The target is the hydroxyphenylacetyl-CoA thioesterase PaaI from Gammaproteobacteria.

Target sequence: MDTEALYKSDPALKILGIQLISIGSGRAEMTMTVTPEMNNAYGICHGGYIFTLADSAFAYACNSYDFDAVAQTCTIDYMRPGKTGSLLTAVAEQKSQGRLTGLYDITISDEDQKIIAFFRGKSFRV

Starting minibinder: MTNRELIAAFFRSRKANGGRLNAESRRLLIAVQRRWPEDVAADPAAKERGRRAAEELREEVLGPMAKHVFLHLD

Computed backbone of the complex, before any changes:
């Protein structure tokens, strides 16, 4: 799969400013800068945007192979707030791959490498 | 440091770290992302030339690694 072409045609990532940094062999790195428009009522990044960043990294890590996979289960644990102006980095790494299912850990950190969230995705080959 | 020099340094740092971000390349990425809109605002007609130059640097510095490592300039 041509992942750069897929990324360039992904309108959700463009709207959110999610950028593909690297990809290959069950791994993907993606970034997102927290904008003021992403803040919740308490002035920190809405968890849904952090989820979308993590889910995108998960999807691109799955698409780094020659087969198609979809998300089956996604879980996220929020550890620290995402601050306006911070560059959030999601690193997705495959942890296990069976014939039909894969397991991925995604860590979201800020520019100081403080953990913002942990995400675990279970993929299902289609 | 010019934006071109920042981008070259960013890719060199990425190459030295197997294509992955580290503290240095994160700082360089932030600097590039802050500088790029300023450069575009100062000379909008050069926007596409700047994108092309960044792609040339990516290929030059990273070689075969370039197909797995990216920088996207809006």
């Amino acid at each position: 799969m041509d992942t750069e072409a897929l990324y360039k045609s992904d309108p959700a990532l463009k709207i959110l400013g999610i950028q593909l940094i690297s990809i290959g062999s069950g791994r993907a790195e993606m970034t997102m800068t927290v904008t003021p428009e992403m803040n919740n009522a308490y002035g920190i990044c809405h968890g849904g945007y952090i989820f979308t960043l993590a889910d995108s990294a998960f999807a691109y890590a799955c698409n780094s192979y020659d087969f198609d996979a979809v998300a089956q289960t996604c879980t996220i644990d929020y550890m620290r707030p995402g601050k306006t102006g911070s560059l959030l980095t999601a690193v997705a790494e495959q942890k296990s791959q069976g014939r039909l299912t894969g397991l991925y850990d995604i860590t979201i950190s800020d520019e100081d490498q403080k953990i913002i969230a942990f995400f675990r995705g279970k993929s299902f080959r289609v | 440091m010019t934006n071109r020099e920042l981008i070259a340094a960013f890719f060199r740092s990425r190459k030295a770290n197997g294509g992955r971000l580290n503290a240095e390349s994160r700082r360089l990425l932030i600097a590039v992302q802050r500088r790029w809109p300023e450069d575009v605002a100062a000379d909008p007609a050069a926007k596409e030339r700047g994108r092309r130059a960044a792609e040339e640097l990516r290929e030059e510095v990273l070689g075969p690694m370039a197909k797995h490592v990216f920088l996207h300039l809006d």

All structures and effects on binding described here are computed, and none is measured experimentally.

## Trial 1

The starting design is the first reference, meaning the best design so far. What does D74V, at its C-terminus, do?

Result: D74V is predicted to diminish binding. Binder Asp74 only grazes target Gln19, and the valine variant cannot be placed reliably, so contacts leave the loss unexplained.

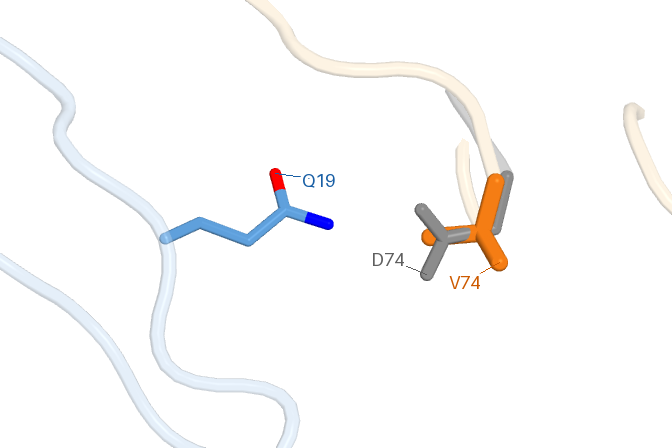
D74V beside target Gln19, with the old side chain gray, the new one orange and the target blue. Dashes in these pictures mark polar contacts in a single prediction; some don't hold up in repeat predictions, and the text doesn't count them.

## Trial 2

How do I30M and Q33N, both in helix 2, fare?

Result: The pair is predicted to boost binding and enters the reference. Binder Met30 lies against target Leu87 and Glu111, as isoleucine does. The shorter amide of binder Asn33 replaces glancing contacts with a hydrogen bond to target Gln19. Meanwhile, binder His72 trades hydrogen bonds to target Gln19 and Leu20 for packing against Leu20. Neither substitution can be credited alone.

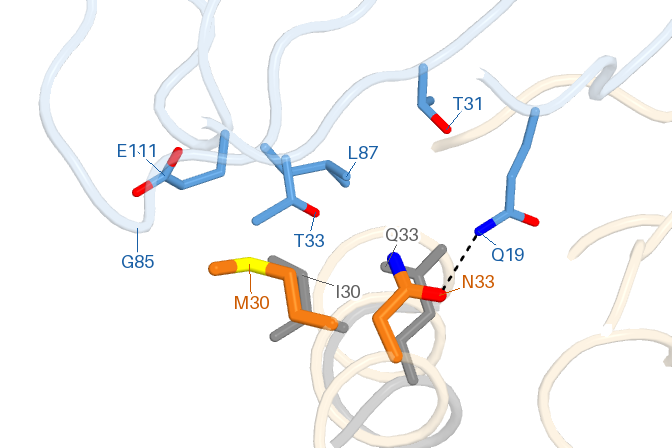
I30M and Q33N with target Gln19, Leu87 and Glu111.

## Trial 3

What follows from F70H and H72I in the C-terminal loop?

Result: Together they are predicted to diminish binding. Binder residue 70 keeps its backbone hydrogen bond to target Ile21 but loses touch with target Glu4 and Ile23. Binder Ile72 leaves target Leu20, keeps Tyr7 and reaches Glu4 and Lys8. Either substitution could be responsible.

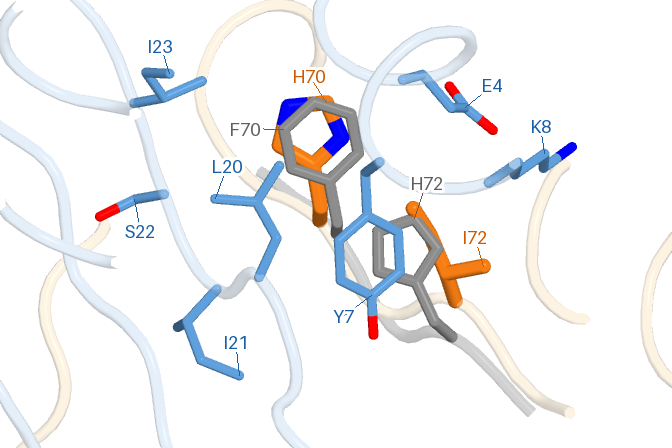
F70H and H72I with target Glu4, Tyr7, Lys8 and Leu20 through Ile23.

## Trial 4

What happens with R20W, in the loop before helix 2, and R26W, within that helix?

Result: The prediction is greatly diminished binding. In the reference, binder Arg20 sits against the like-charged target Arg27, and binder Arg26 against target Gln113. Two bulky rings may be hard to accommodate, but the variant's placement is too uncertain to tell.

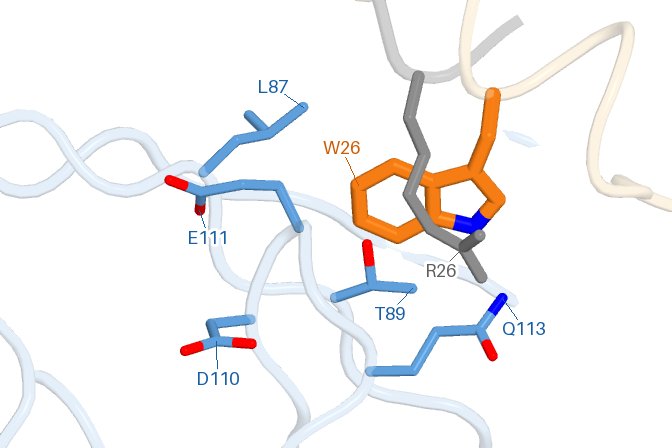
R26W near target Leu87, Thr89 and Gln113.

## Trial 5

What does F70H do alone?

Result: It is predicted to diminish binding. Binder Phe70 rests on target Glu4, Leu20 and Ile23, whereas histidine rests on Leu20 and Ile21. The backbone hydrogen bond survives, suggesting that the smaller, more polar ring covers this largely hydrophobic patch less well.

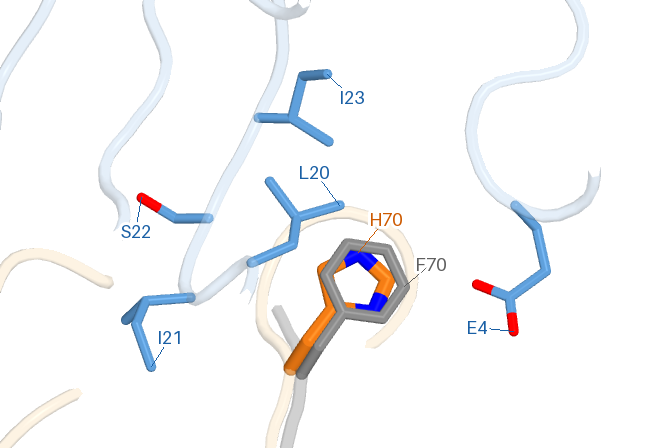
F70H amid target Glu4, Leu20, Ile21 and Ile23.

## Trial 6

How does the binder respond to M30L in helix 2 and H68L in helix 4?

Result: These substitutions are predicted to diminish binding. Binder Leu30 only brushes target Leu87 and Glu111, perhaps lacking methionine's reach. Binder Leu68 keeps the backbone pairing with target Ile23, but its nonpolar side chain cannot supply histidine's additional hydrogen bond to that backbone.

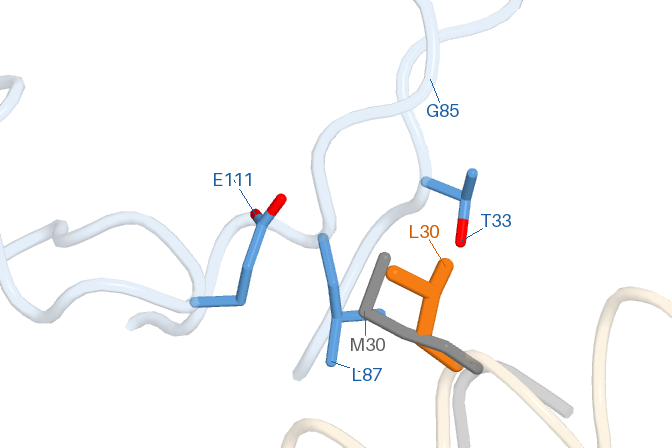
M30L near target Leu87 and Glu111.

## Trial 7

What comes of L29I with the reversion N33Q, both in helix 2?

Result: Diminished binding is predicted. Binder Leu29 touches target Thr31 and Leu87, while the beta-branched isoleucine retains only Leu87. The longer binder Gln33 hydrogen-bonds to target Thr33 instead of Gln19. Side-chain shape may matter at either site, even with the chemistry conserved.

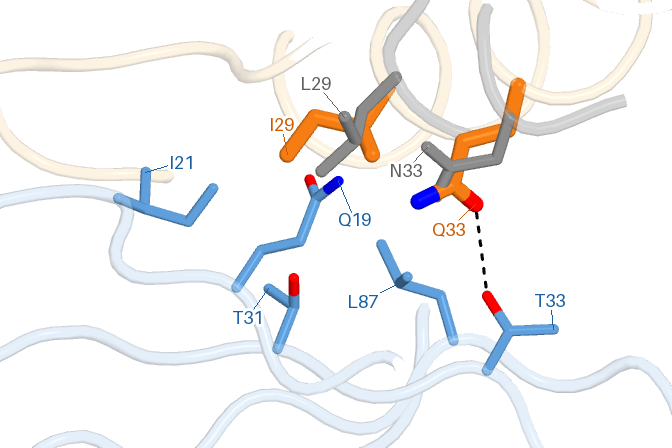
L29I and N33Q with target Gln19, Thr31, Thr33 and Leu87.

## Trial 8

What is the effect of F70W and L71Y in the C-terminal loop?

Result: They are predicted to diminish binding sharply. Binder Trp70 retains phenylalanine's partners and adds target Thr3, while binder Tyr71, like leucine, hardly meets the target. Binder His72 loses its packing against target Leu20. The larger rings might strain the loop, but the contacts do not explain so large a drop.

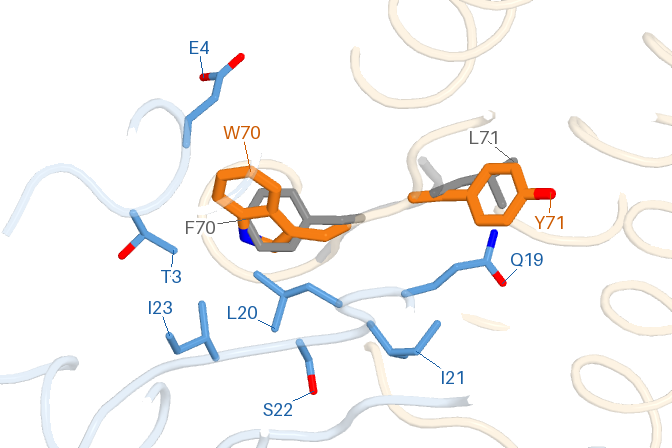
F70W and L71Y with target Thr3, Glu4 and Gln19 through Ile23.

## Trial 9

How does V69I, in the same loop, compare with the reference?

Result: Predicted binding is essentially unchanged, and valine stays. Either side chain merely skims target Ile21 and Ser22, so the extra carbon probably has little to bury.

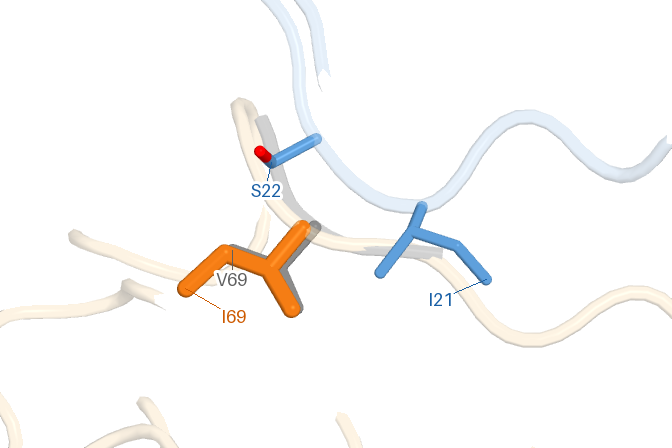
V69I beside target Ile21 and Ser22.

## Trial 10

What if M30L is paired with the loop substitution H72N?

Result: This combination is predicted to diminish binding greatly. Binder Leu30 keeps target Leu87 but loses Glu111, and binder Asn72 keeps target Tyr7 but loses Leu20. Both side chains are shorter, which may thin the packing in two places.

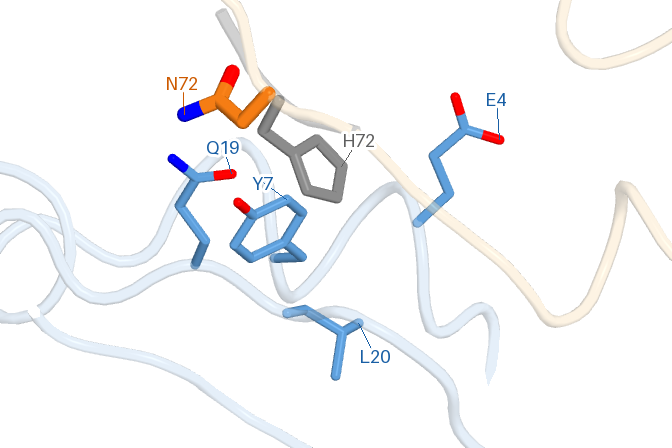
H72N near target Tyr7 and Leu20.

## Trial 11

How do R26K in helix 2 and A53E in helix 3 fare?

Result: They are predicted to boost binding, and both join the reference. Where binder Arg26 simply leans on target Gln113, lysine lies along target Leu87, Thr89 and Glu111 and hydrogen-bonds to Ser109, Gln113 and the Asp110 backbone. A flexible stem with a compact amino tip seems to suit this site. Binder residue 53 has no lasting target contact before or after, though neither substitution is tested alone.

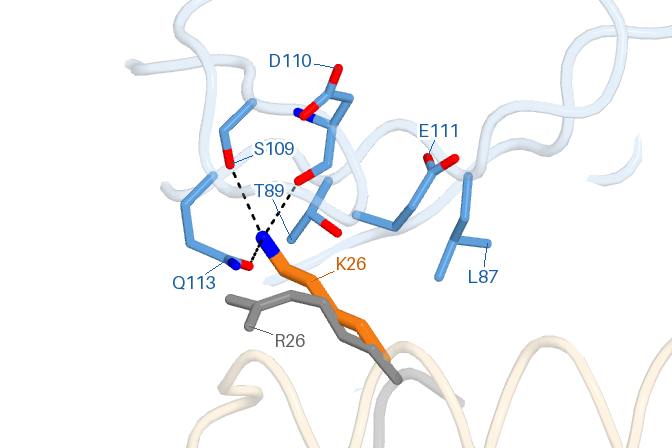
R26K with target Leu87, Thr89, Ser109, Asp110, Glu111 and Gln113.

## Trial 12

What do R14Y in helix 1 and L71Q in the C-terminal loop do?

Result: Binding is predicted to hold about level, so the reference stands. Binder Arg14 hydrogen-bonds to the backbone of target Ile21, whereas tyrosine packs against that residue and bonds to target Ser22 and Glu29. Binder residue 71 loses only a faint contact with target Gln19. Gains and losses, here and elsewhere, may cancel.

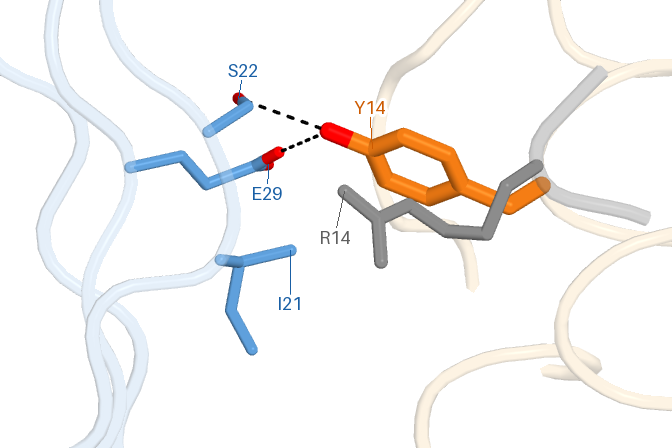
R14Y with target Ile21, Ser22 and Glu29.

## Trial 13

What happens when D39E, in helix 2, accompanies F70H?

Result: The two are predicted to diminish binding. Neither acid at binder position 39 steadily engages the target. Binder His70 again loses target Ile23, consistent with its behavior alone.

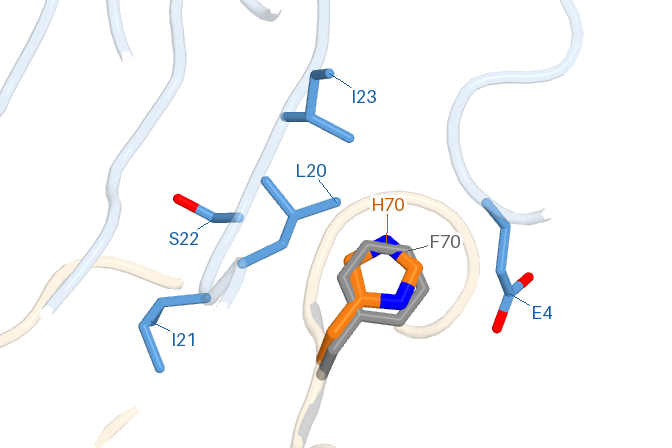
F70H beside target Leu20, Ile21 and Ile23.

## Trial 14

What is the outcome of R20K with M30L?

Result: Predicted binding is much diminished. Binder Lys20 keeps a positive charge against target Arg27, so any repulsion probably remains. Binder Leu30 again falls short of target Glu111, and binder His72 loses a hydrogen bond to the target Leu20 backbone. These changes only partly explain the size of the drop.

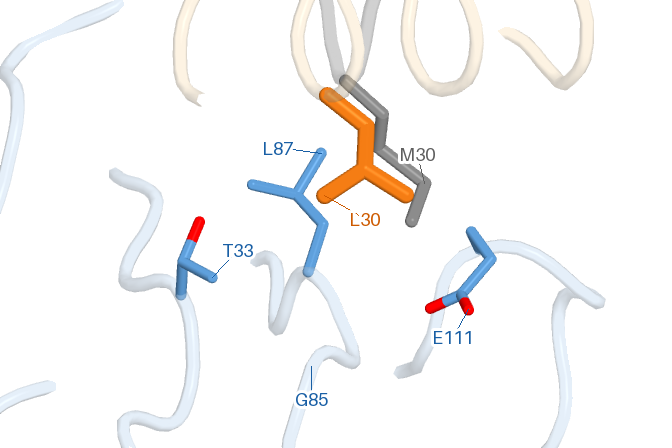
M30L with target Thr33, Gly85, Leu87 and Glu111.

## Trial 15

How does F70H fare alongside A16K in helix 1?

Result: This pairing is predicted to diminish binding. Binder residue 16 finds no consistent target partner as alanine or lysine. Binder His70 once more gives up target Ile23, the likelier source of the loss.

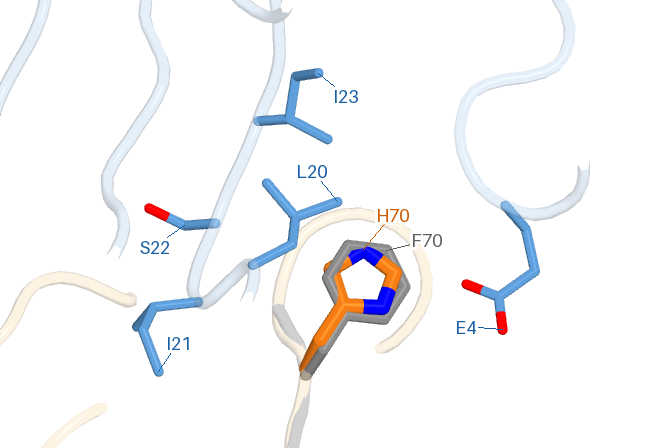
F70H near target Glu4 and Leu20 through Ile23.

## Trial 16

What follows from K26Q and L29K in helix 2?

Result: They are predicted to diminish binding severely. Of lysine's network, binder Gln26 retains only the hydrogen bond to target Gln113. Binder Lys29 still touches target Leu87, reaches Ile21 and bonds to Gln19, but placing a charge among hydrophobic side chains may cost more than those contacts return.

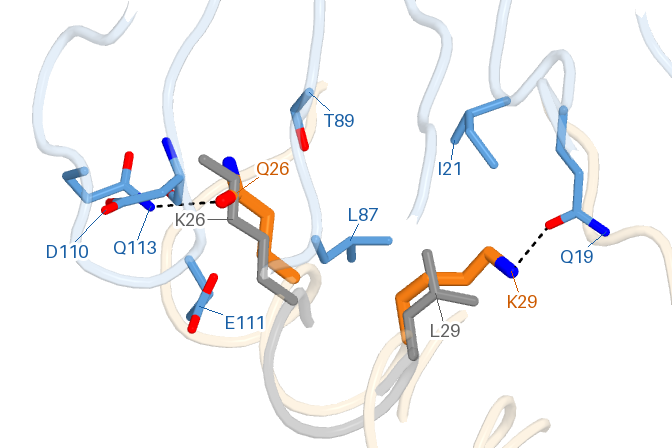
K26Q and L29K with target Gln19, Ile21, Leu87 and Gln113.

## Trial 17

What does R14E do in combination with F70K?

Result: Greatly diminished binding is predicted. Binder Arg14 and Phe70 both hydrogen-bond to the target Ile21 backbone, but neither replacement maintains target contact, and the binder shifts position. Binder His68 and His72 also lose hydrogen bonds to that strand. Reversing one charge and introducing another at a hydrophobic patch plausibly loosens this whole edge.

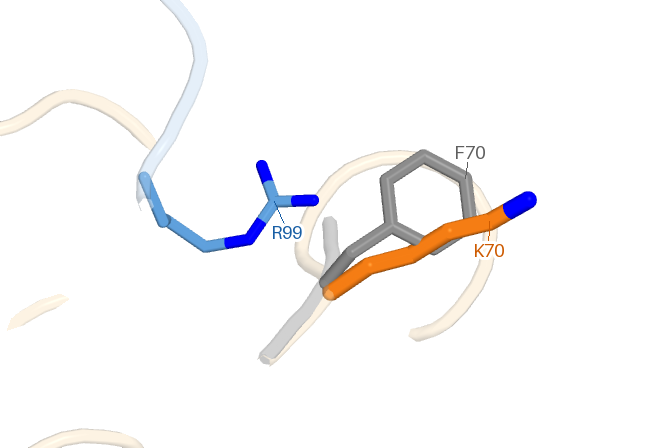
F70K and target Arg99, with the old binder overlaid on the new pose.

## Trial 18

What does H72I do alone?

Result: It is predicted to boost binding and is carried forward. Binder Ile72 gives up histidine's hydrogen bond to the target Leu20 backbone, keeps target Tyr7 and adds Lys8. A nonpolar side chain may fit better against the aromatic ring and lysine stem of this target helix. Elsewhere, binder Arg27 gains a salt bridge to target Asp112. The loss in trial 3 therefore probably comes from F70H.

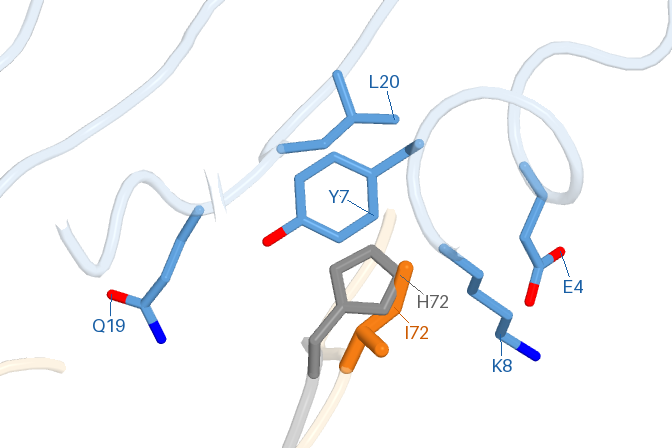
H72I with target Tyr7, Lys8 and Leu20.

## What the target wants

The best design carries R26K, I30M, Q33N, A53E and H72I. Together they are predicted to boost binding greatly over the start, with a confidently modelled interface.

Final sequence: MTNRELIAAFFRSRKANGGRLNAESKRLLMAVNRRWPEDVAADPAAKERGRREAEELREEVLGPMAKHVFLILD

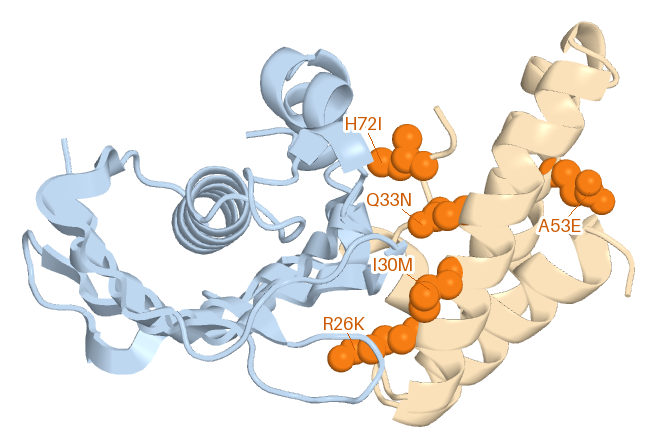
The final complex, with the target pale blue, the binder pale orange and side chains that differ from the start as orange spheres.

The predictions favor a binder that grips two areas. At the first, binder His68 and Phe70 pair their backbones with target Ile23 and Ile21. Position 70 prefers phenylalanine over the hydrophobic side chains of that strand, and position 72 prefers isoleucine against target Tyr7 and Lys8.

At the second, binder helix 2 covers target Leu87 and its neighbors. The favored binder set is lysine at 26 for hydrogen bonds to target Ser109 and Asp110, nonpolar leucine at 29, long, flexible methionine at 30, and the short amide of asparagine at 33 for target Gln19. These preferences all rest on paired substitutions.

Binder positions 14, 69 and 71 show some tolerance. The predictions argue against histidine at 70 and, on paired evidence, against lysine or tryptophan there, leucine at 30, a charge at 29, and glutamine or tryptophan at 26.